Scientist: This site on a Chryseobacterium cyclic nucleotide-binding domain-containing protein mixes greasy side chains, which favor burial, with acidic ones, which are costly to bury. How can an antibody Fv accommodate both?
The target is MVINEDILYSVGASIKTYAPSEVIFNEGDSPNYYYQIISGEVKLNNYNDEGKEVSEVLLKDGQSIGEASLFINKPYPHNAVVTKKSEIIRLPRKMFLDLLKYVLI
The starting Fv, numbered sequentially along each chain, is VH: EVQLVESGGGLVQPGGSLRLSCAASGFNLDNIIIHWVRQAPGKGLEWVAYIFTVVSFKSYADSVKGRFTISADTSKNTAYLQMNSLRAEDTAVYYCARTGDYEVKSVAMAYWGQGTLVTVSS VL: DIQMTQSPSSLSASVGDRVTITCRASQSIYNRLAWYQQKPGKAPKLLIYSASSLQSGVPSRFSGSRSGTDFTLTISSLQPEDFATYYCQQYISTPRTFGQGTKVEIK

Computed backbone of the complex, before any changes:
């Protein structure tokens, strides 16, 4: 699910630039923000008890990151790590849920 | 047809108050952004405030924060600008404007009213 | 705040001329820029949104373009009804900001 960027900008969303390897959120974190990729690339992964990467999903421009956790109000099930310079917009969870009542894309 | 009609302008002394109304017809205020934009005599356009009605998100220009309050009454299909502690520099024609269709890609100010004049003078 | 700097502040041109107005943003706004036309005594009218998208009902002689933070409104063949003041406006952040305007006068 993605929200039109102009709507996001109009309800107090902010943009942050992330460097490669920078972490957006870790597995187990509380889902406080809706994230959407303006440009760049983000990897969803996990690590096993030995520190080995065991899953990987790649997200690109225009895709949302981890929004399912916001909808069900459960901790993130994956790490979200930037793989190349990315610009990512974020919106507080409360505003995201308020928008879901009225705005569909 | 989409129409916006401003009212409530007039002459007021410094420190006074006015409430502007923006009556909408041909559409509902349920899922749009309503702006107030002003233009001092012989000057350019200055954004004042907006409200995203569905979530009551409000934003104001620094020059009016704490003095002006934007609101909307969806049951009357009308937006308002409450202006308090008015100053001479608030003298302007005040327009209300809305985004395009409720679909998201048209957040520019596609529809404008004709304006209402506010004069703040001793 | 994002400052929008328009140039020129005014120009005179003949019917049929190609007219170009520029607007520069003080920081990145991506394509979130609109152009408005305002005739004396009238409310502004939206011409262009998303930097280059033509608003419904606007003649095709109007076009917009973007190069980084530089934006251009072009009128390919100026008509008598195009005598007006033109404003750019960013809508990526608050406060929304306008350029100072460009007055186009017909010779």
């Amino acid at each position: 699910m993605v929200i039109n960027e102009d709507i996001l900008y109009s309800v107090g969303a902010s943009i942050k630039t992330y460097a490669p390897s920078e972490v957006i959120f870790n597995e187990g974190d509380s889902p406080n923000y809706y994230y959407q990729i303006i440009s760049g690339e983000v990897k969803l992964n996990n690590y096993n008890d030995e520190g080995k990467e065991v899953s990987e999903v790649l997200l690109k421009d225009g895709q949302s990151i981890g929004e399912a956790s916001l909808f069900i109000n459960k901790p993130y099930p994956h790490n979200a790590v930037v793989t190349k310079k990315s610009e990512i917009i974020r919106l507080p969870r409360k505003m995201f849920l308020d928008l879901l009542k009225y705005v569909l894309i | 047809e989409v129409q916006l009609v401003e009212s409530g302008g007039g002459l007021v002394q410094p420190g006074g108050s006015l409430r502007l109304s923006c009556a909408a017809s041909g559409f509902n205020l349920d899922n749009i952004i309503i702006h107030w934009v002003r233009q001092a005599p012989g000057k350019g356009l200055e954004w004042v405030a907006y409200i995203f009605t569905v979530v009551s998100f409000k934003s104001y220009a620094d020059s009016v924060k704490g003095r002006f309050t934007i609101s909307a009454d969806t049951s009357k299909n009308t937006a308002y600008l409450q202006m308090n502690s008015l100053r001479a520099e608030d003298t302007a024609v005040y327009y209300c404007a809305r985004t395009g269709d409720y679909e998201v890609k048209s957040v520019a100010m596609a529809y404008w009213g004709q304006g209402t004049l506010v004069t703040v003078s001793s | 705040d994002i400052q929008m700097t328009q140039s020129p502040s005014s120009l005179s041109a003949s019917v049929g001329d190609r007219v170009t107005i520029t607007c520069r943003a003080s920081q990145s706004i991506y394509n979130r820029l609109a152009w408005y036309q305002q005739k004396p005594g009238k409310a502004p009218k939206l011409l262009i949104y998303s930097a280059s998208s033509l608003q419904s009902g606007v003649p095709s002689r109007f076009s917009g373009s973007r190069s980084g933070t530089d934006f251009t409104l072009t009128i390919s063949s100026l008509q008598p009804e195009d005598f007006a003041t033109y404003y750019c406006q960013q809508y990526i952040s608050t406060p929304r900001t306008f350029g100072q305007g460009t007055k186009v006068e017909i010779k």

Colleague: We can follow the swaps, each made on the best design so far, the parent. However plausible, all structures and binding effects here are computed, not measured.

Scientist: Take heavy-chain Y to A at position 50, F to Y at 52 and F to P at 57. Does binding climb or drop?

Colleague: Predicted binding drops. Neither candidate nor parent is placed reliably on the target, so contacts cannot explain why.

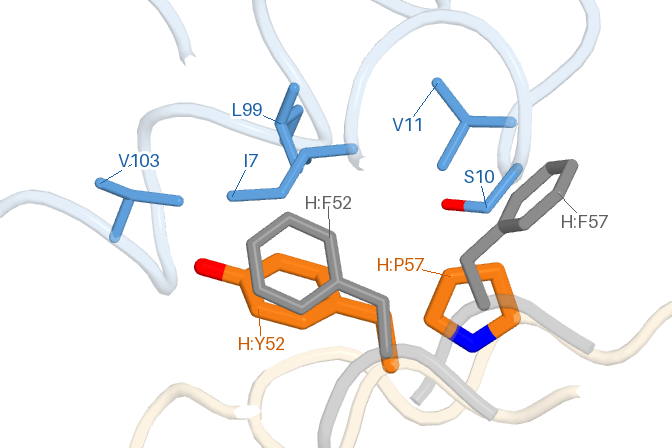
Heavy-chain swaps at 52 and 57 near target I7, V11 and V103, with the old binder overlaid on the new pose, old side chains gray, new orange and target blue. Dashes in these pictures mark polar contacts in a single prediction; the text goes by what most predictions agree on, which may be fewer bonds.

Scientist: With heavy-chain Y to W at position 50, V to R at 104 and V to N at 107, is binding tighter or looser?

Colleague: Looser, by prediction. The binding geometry is again too uncertain to interpret.

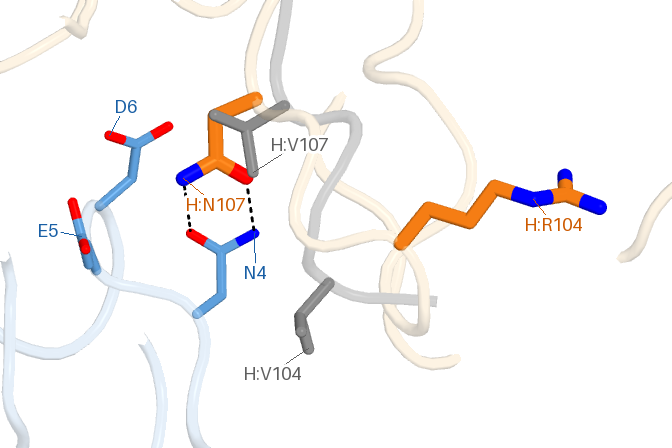
Heavy-chain swaps at 104 and 107 near target N4, E5 and D6, with the old binder overlaid on the new pose.

Scientist: Is the candidate stronger or weaker with heavy-chain F to H at position 52 and light-chain Y to N at 30?

Colleague: Weaker, the prediction suggests, still without trustworthy contacts. The starting design remains the parent.

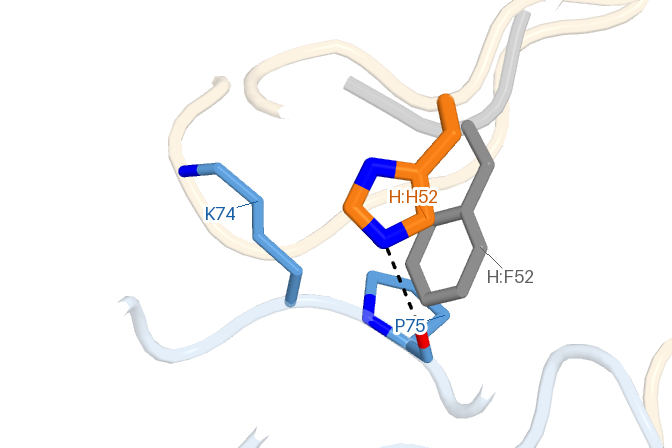
The heavy-chain swap at 52 near target K74 and P75, with the old binder overlaid on the new pose.

Scientist: How do heavy-chain V to T at position 107 and light-chain Y to R at 30 alter recognition?

Colleague: Predicted recognition improves, and both swaps carry forward. A credible complex emerges: heavy-chain T107 rests against target D6 with a backbone hydrogen bond, while light-chain R30 forms a salt bridge with target E5 and touches I38. Both plausibly suit this acidic patch, though neither earns the credit alone.

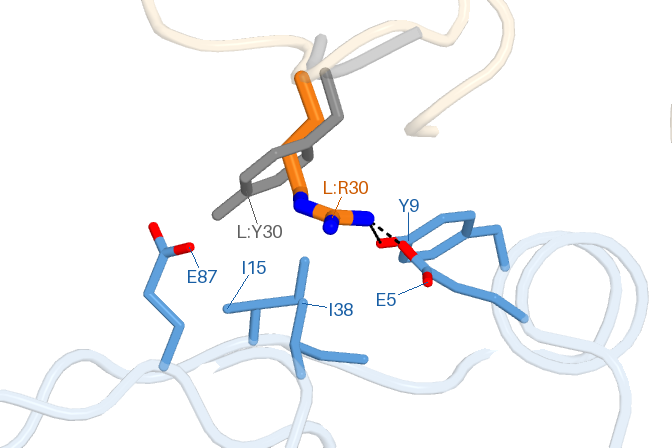
Light-chain Y to R at position 30, near target E5 and I38.

Scientist: Is light-chain R to Y at position 30, with R to Y at 96, a better or poorer binder?

Colleague: Far poorer, as modelled, with no dependable placement. In the parent, these arginines pair with target E5 and hydrogen-bond to target S10, respectively. Uncharged tyrosines may substitute badly.

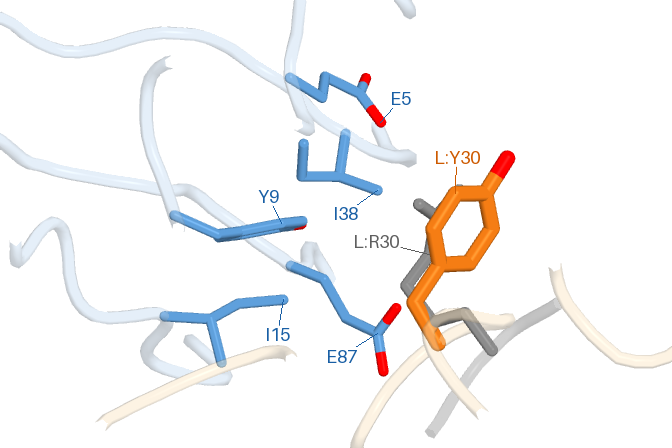
Light-chain R to Y at position 30, near target E5, I38 and E87.

Scientist: How well does light-chain R to Y at both positions 30 and 32 hold on?

Colleague: Far less well, computationally, and its placement becomes uncertain. Both parental arginines form salt bridges with target E5, and light-chain R32 also pairs with target D6. Removing both charges probably leaves those acids poorly partnered.

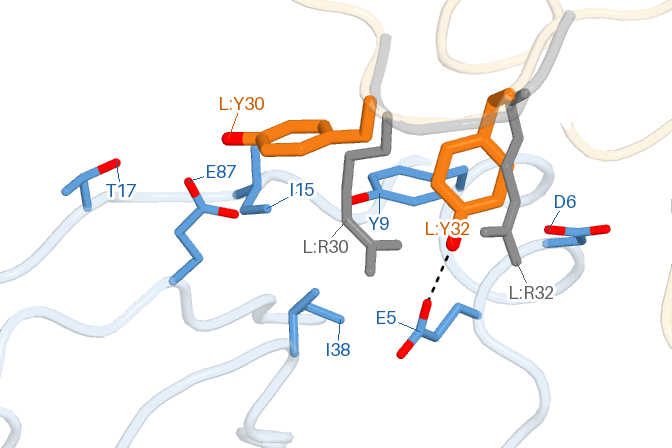
Light-chain R to Y at positions 30 and 32, near target E5, D6 and Y9.

Scientist: Judge heavy-chain Y to R at position 102 with light-chain R to N at 32. Does binding change?

Colleague: Predicted binding holds about steady, and the parent stays. Heavy-chain 102 loses target I7. Light-chain N32 gives up the salt bridges but hydrogen-bonds to target D6 and still touches Y9, suggesting that charge is dispensable at 32.

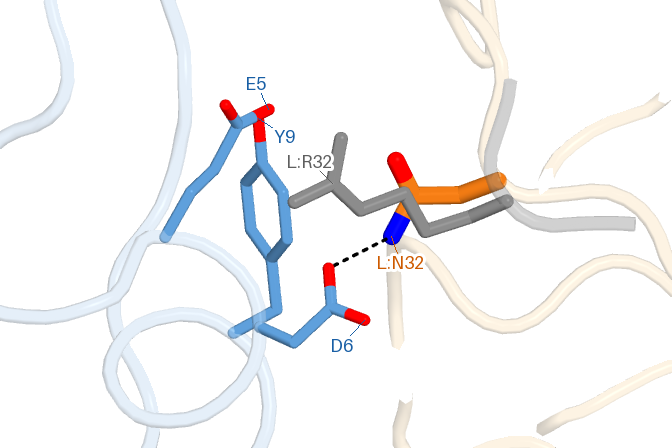
Light-chain R to N at position 32, near target E5, D6 and Y9.

Scientist: Do heavy-chain T to V at position 53 and V to K at 104 tighten or loosen binding?

Colleague: They are predicted to tighten it, giving a new parent. Neither position steadily touches the target, before or after. Heavy-chain Y102 gains a backbone hydrogen bond to target N4, so the effect may be indirect.

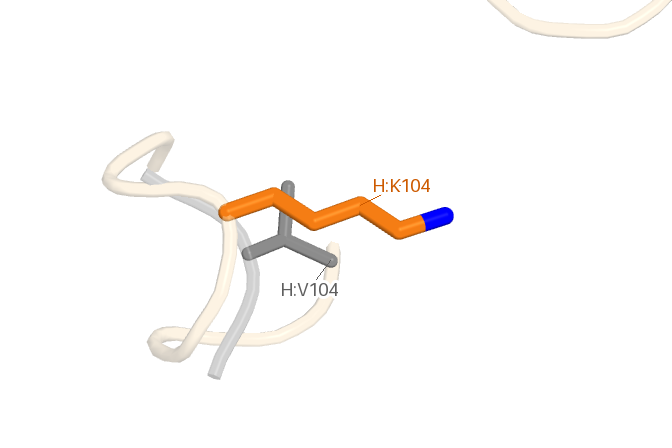
Heavy-chain V to K at position 104, with no target residue close enough to draw.

Scientist: Stronger or weaker with heavy-chain V to M at position 55, plus light-chain R to V at 32 and P to L at 95?

Colleague: Stronger, by prediction, and all three are kept. Heavy-chain V55 touches target M95, D98 and Y102; the longer, flexible methionine also reaches V11, L99 and V103, plausibly filling a hydrophobic patch. Light-chain V32 keeps only target Y9, and light-chain 95 makes no lasting contact either way. Light-chain R30 gains packing against target I15 and E87, while heavy-chain contacts with target G12 and the hydrogen bond to N4 lapse. No swap's contribution is isolated.

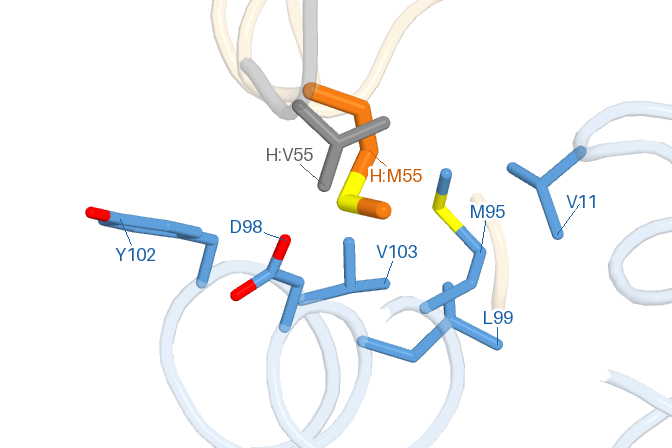
Heavy-chain V to M at position 55, near target V11, M95, L99 and V103.

Scientist: What happens to recognition with heavy-chain T to V at position 107 and light-chain R to Y at 30?

Colleague: Modelled recognition worsens sharply, leaving no reliable pose. In the parent, heavy-chain T107 engages target D6 and I7, and light-chain R30 pairs with target E5 and E87. The other retained swaps apparently cannot compensate for reverting this pair.

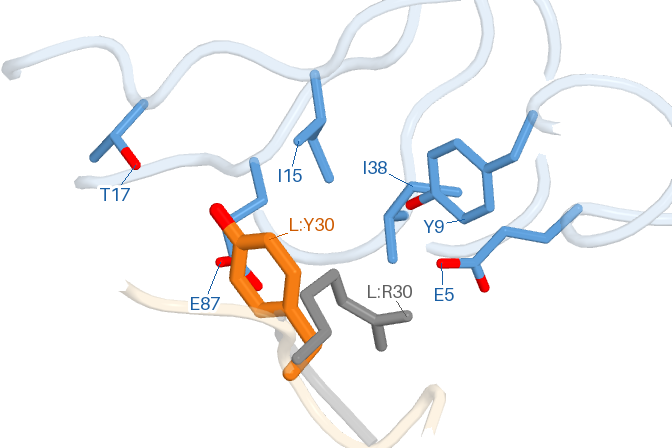
Light-chain R to Y at position 30, overlaid on the parent's pose near target E5 and E87.

Scientist: Better or poorer with heavy-chain Y to D at position 50, S to Q at 106, and light-chain R to Y at 30?

Colleague: Far poorer, by prediction, with uncertain geometry. Besides the light-chain arginine, it sacrifices heavy-chain Y50, which hydrogen-bonds to the backbone of target S10. Aspartate may be too short, or repelled by the target's acids. Heavy-chain S106 only grazes target N4 and D6 in the parent.

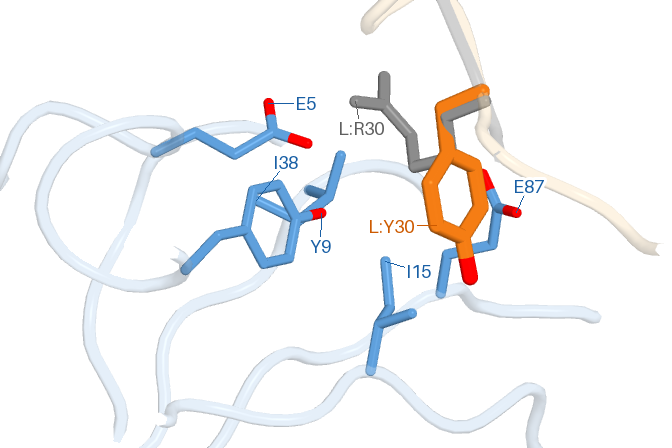
Light-chain R to Y at position 30, overlaid on the parent's pose near target E5, I15 and E87.

Scientist: How is the hold with heavy-chain F to Y at position 57, S to K at 106, and light-chain S to A at 50?

Colleague: It is expected to weaken. Heavy-chain Y57 keeps target V11 and M95 but loses S10, and heavy-chain K106 loses serine's faint contacts. Light-chain 50 stays unengaged. Tyrosine's hydroxyl may be unwelcome beside greasy residues.

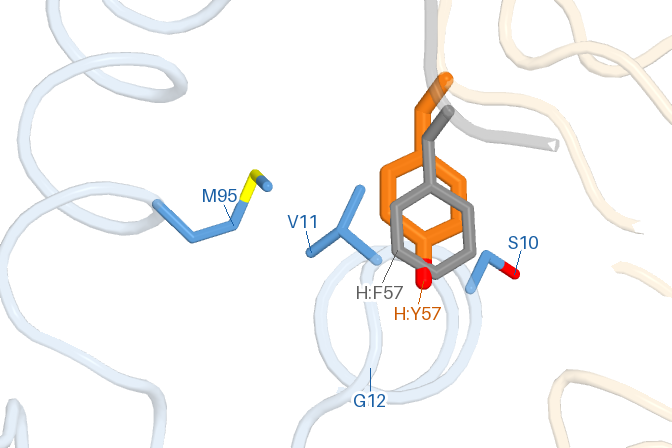
Heavy-chain F to Y at position 57, near target S10, V11 and M95.

Scientist: Does binding climb or drop with heavy-chain F to N at position 52 and Y to D at 102?

Colleague: Computed binding drops. Both parental rings lie against target I7 and V103. The asparagine merely brushes target S10 and V11, and the aspartate has no stable partner. Heavy-chain M55 also loses target V103, and light-chain R96 its hydrogen bond. Small polar groups probably cover this hydrophobic surface poorly.

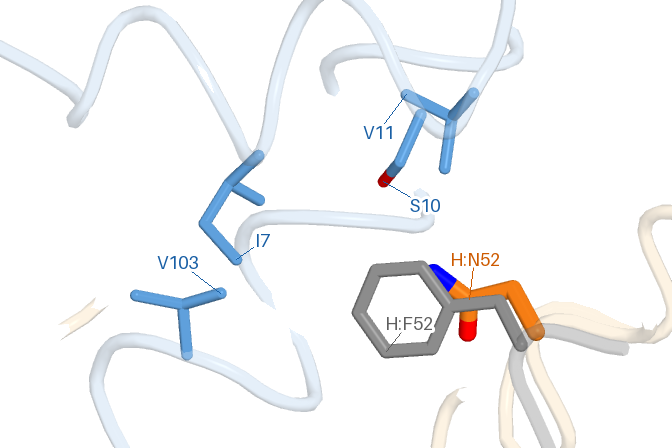
Heavy-chain F to N at position 52, near target I7, V11 and V103.

Scientist: Tighter or looser with heavy-chain Y to P at position 102 and light-chain R to Y at 30?

Colleague: Looser, as predicted. The proline only skims target N4 and I7. Light-chain Y30 touches target I15 and E87 without salt bridges, so a defined pose is possible without that arginine. Heavy-chain I33 gains target D6, I7 and S10, but heavy-chain M55 loses target V11 and V103, apparently a poor trade.

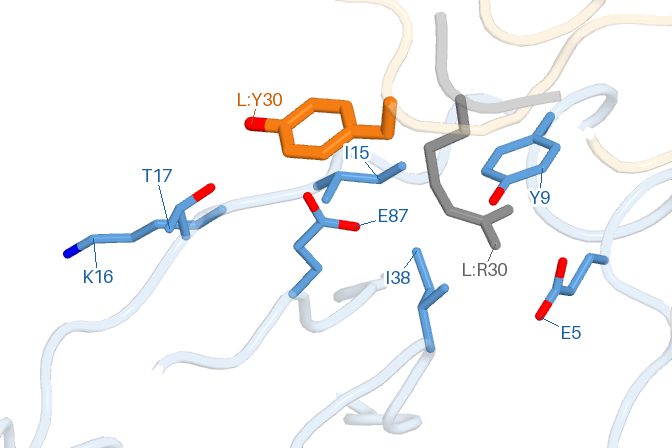
Light-chain R to Y at position 30, near target E5, I15 and E87.

Scientist: Is the candidate stronger or weaker with heavy-chain N to G at position 31, F to V at 57, and light-chain I to V at 92?

Colleague: Much weaker, the prediction says. Heavy-chain G31 loses marginal contacts, and heavy-chain V57 keeps target M95 but not S10 or V11. Light-chain V92 still meets target Y9. Heavy-chain F52 and M55 both lose target V103, so trimming side chains may unsettle neighboring packing.

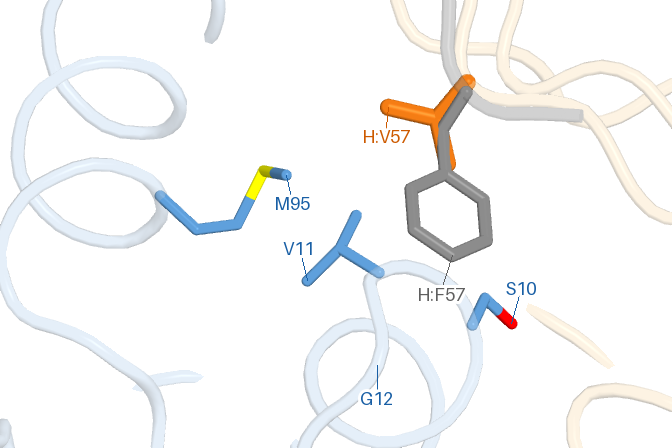
Heavy-chain F to V at position 57, near target S10, V11 and M95.

Scientist: How do heavy-chain N to Y at position 31, F to Y at 57, and light-chain I to T at 92 alter recognition?

Colleague: Predicted recognition worsens greatly. Heavy-chain Y31 settles against target Y102, and heavy-chain Y57 keeps all of phenylalanine's partners this time. However, light-chain T92 scarcely reaches target Y9, heavy-chain F52 and M55 lose target V103, and heavy-chain Y102 loses target I7. These scattered hydrophobic losses may outweigh the gain.

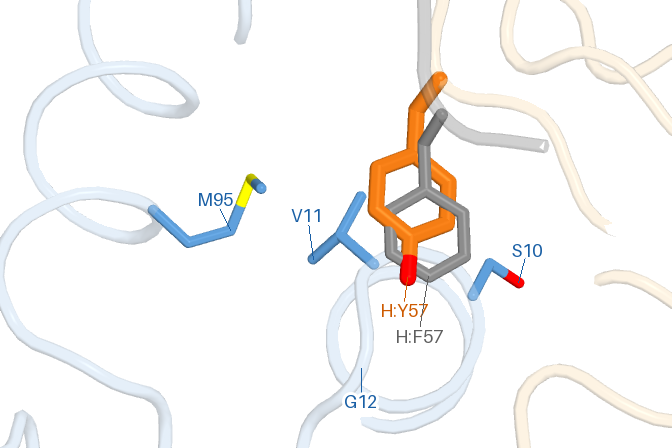
Heavy-chain F to Y at position 57, near target S10, V11 and M95.

Scientist: Which design is best overall?

Colleague: The one with heavy-chain V53, M55, K104 and T107, and light-chain R30, V32 and L95. It is predicted to bind far better than the start, with moderate confidence in its interface.
Its sequence is VH: EVQLVESGGGLVQPGGSLRLSCAASGFNLDNIIIHWVRQAPGKGLEWVAYIFVVMSFKSYADSVKGRFTISADTSKNTAYLQMNSLRAEDTAVYYCARTGDYEKKSTAMAYWGQGTLVTVSS VL: DIQMTQSPSSLSASVGDRVTITCRASQSIRNVLAWYQQKPGKAPKLLIYSASSLQSGVPSRFSGSRSGTDFTLTISSLQPEDFATYYCQQYISTLRTFGQGTKVEIK

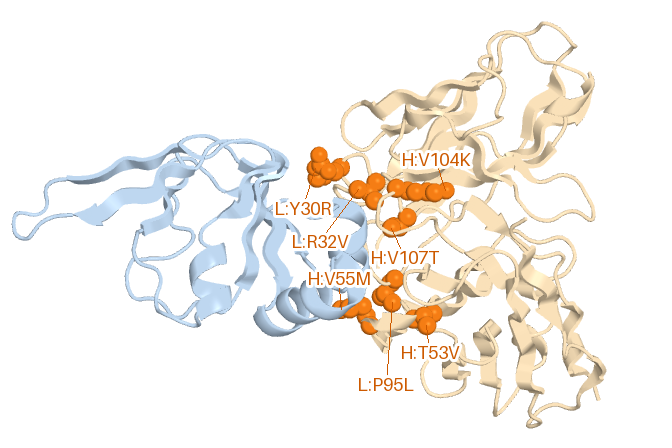
The final complex, with target pale blue, binder pale orange and side chains changed from the start as orange spheres.

Scientist: What does this target want from a binder?

Colleague: At the acidic patch, the predictions favor a positive light-chain R30 beside target E5 and E87, together with a small polar heavy-chain T107 at target D6. They favor heavy-chain rings at 52, 57 and 102, plus a long hydrophobic M55, over target I7, V11, M95 and V103. Heavy-chain Y50 and light-chain R96 supply hydrogen bonds to target S10, while nonpolar light-chain V32 and I92 meet target Y9. Because the swaps come in groups, individual roles remain inferences, but the predictions argue against tyrosine at light-chain 30 and against making the ring cluster smaller or more polar.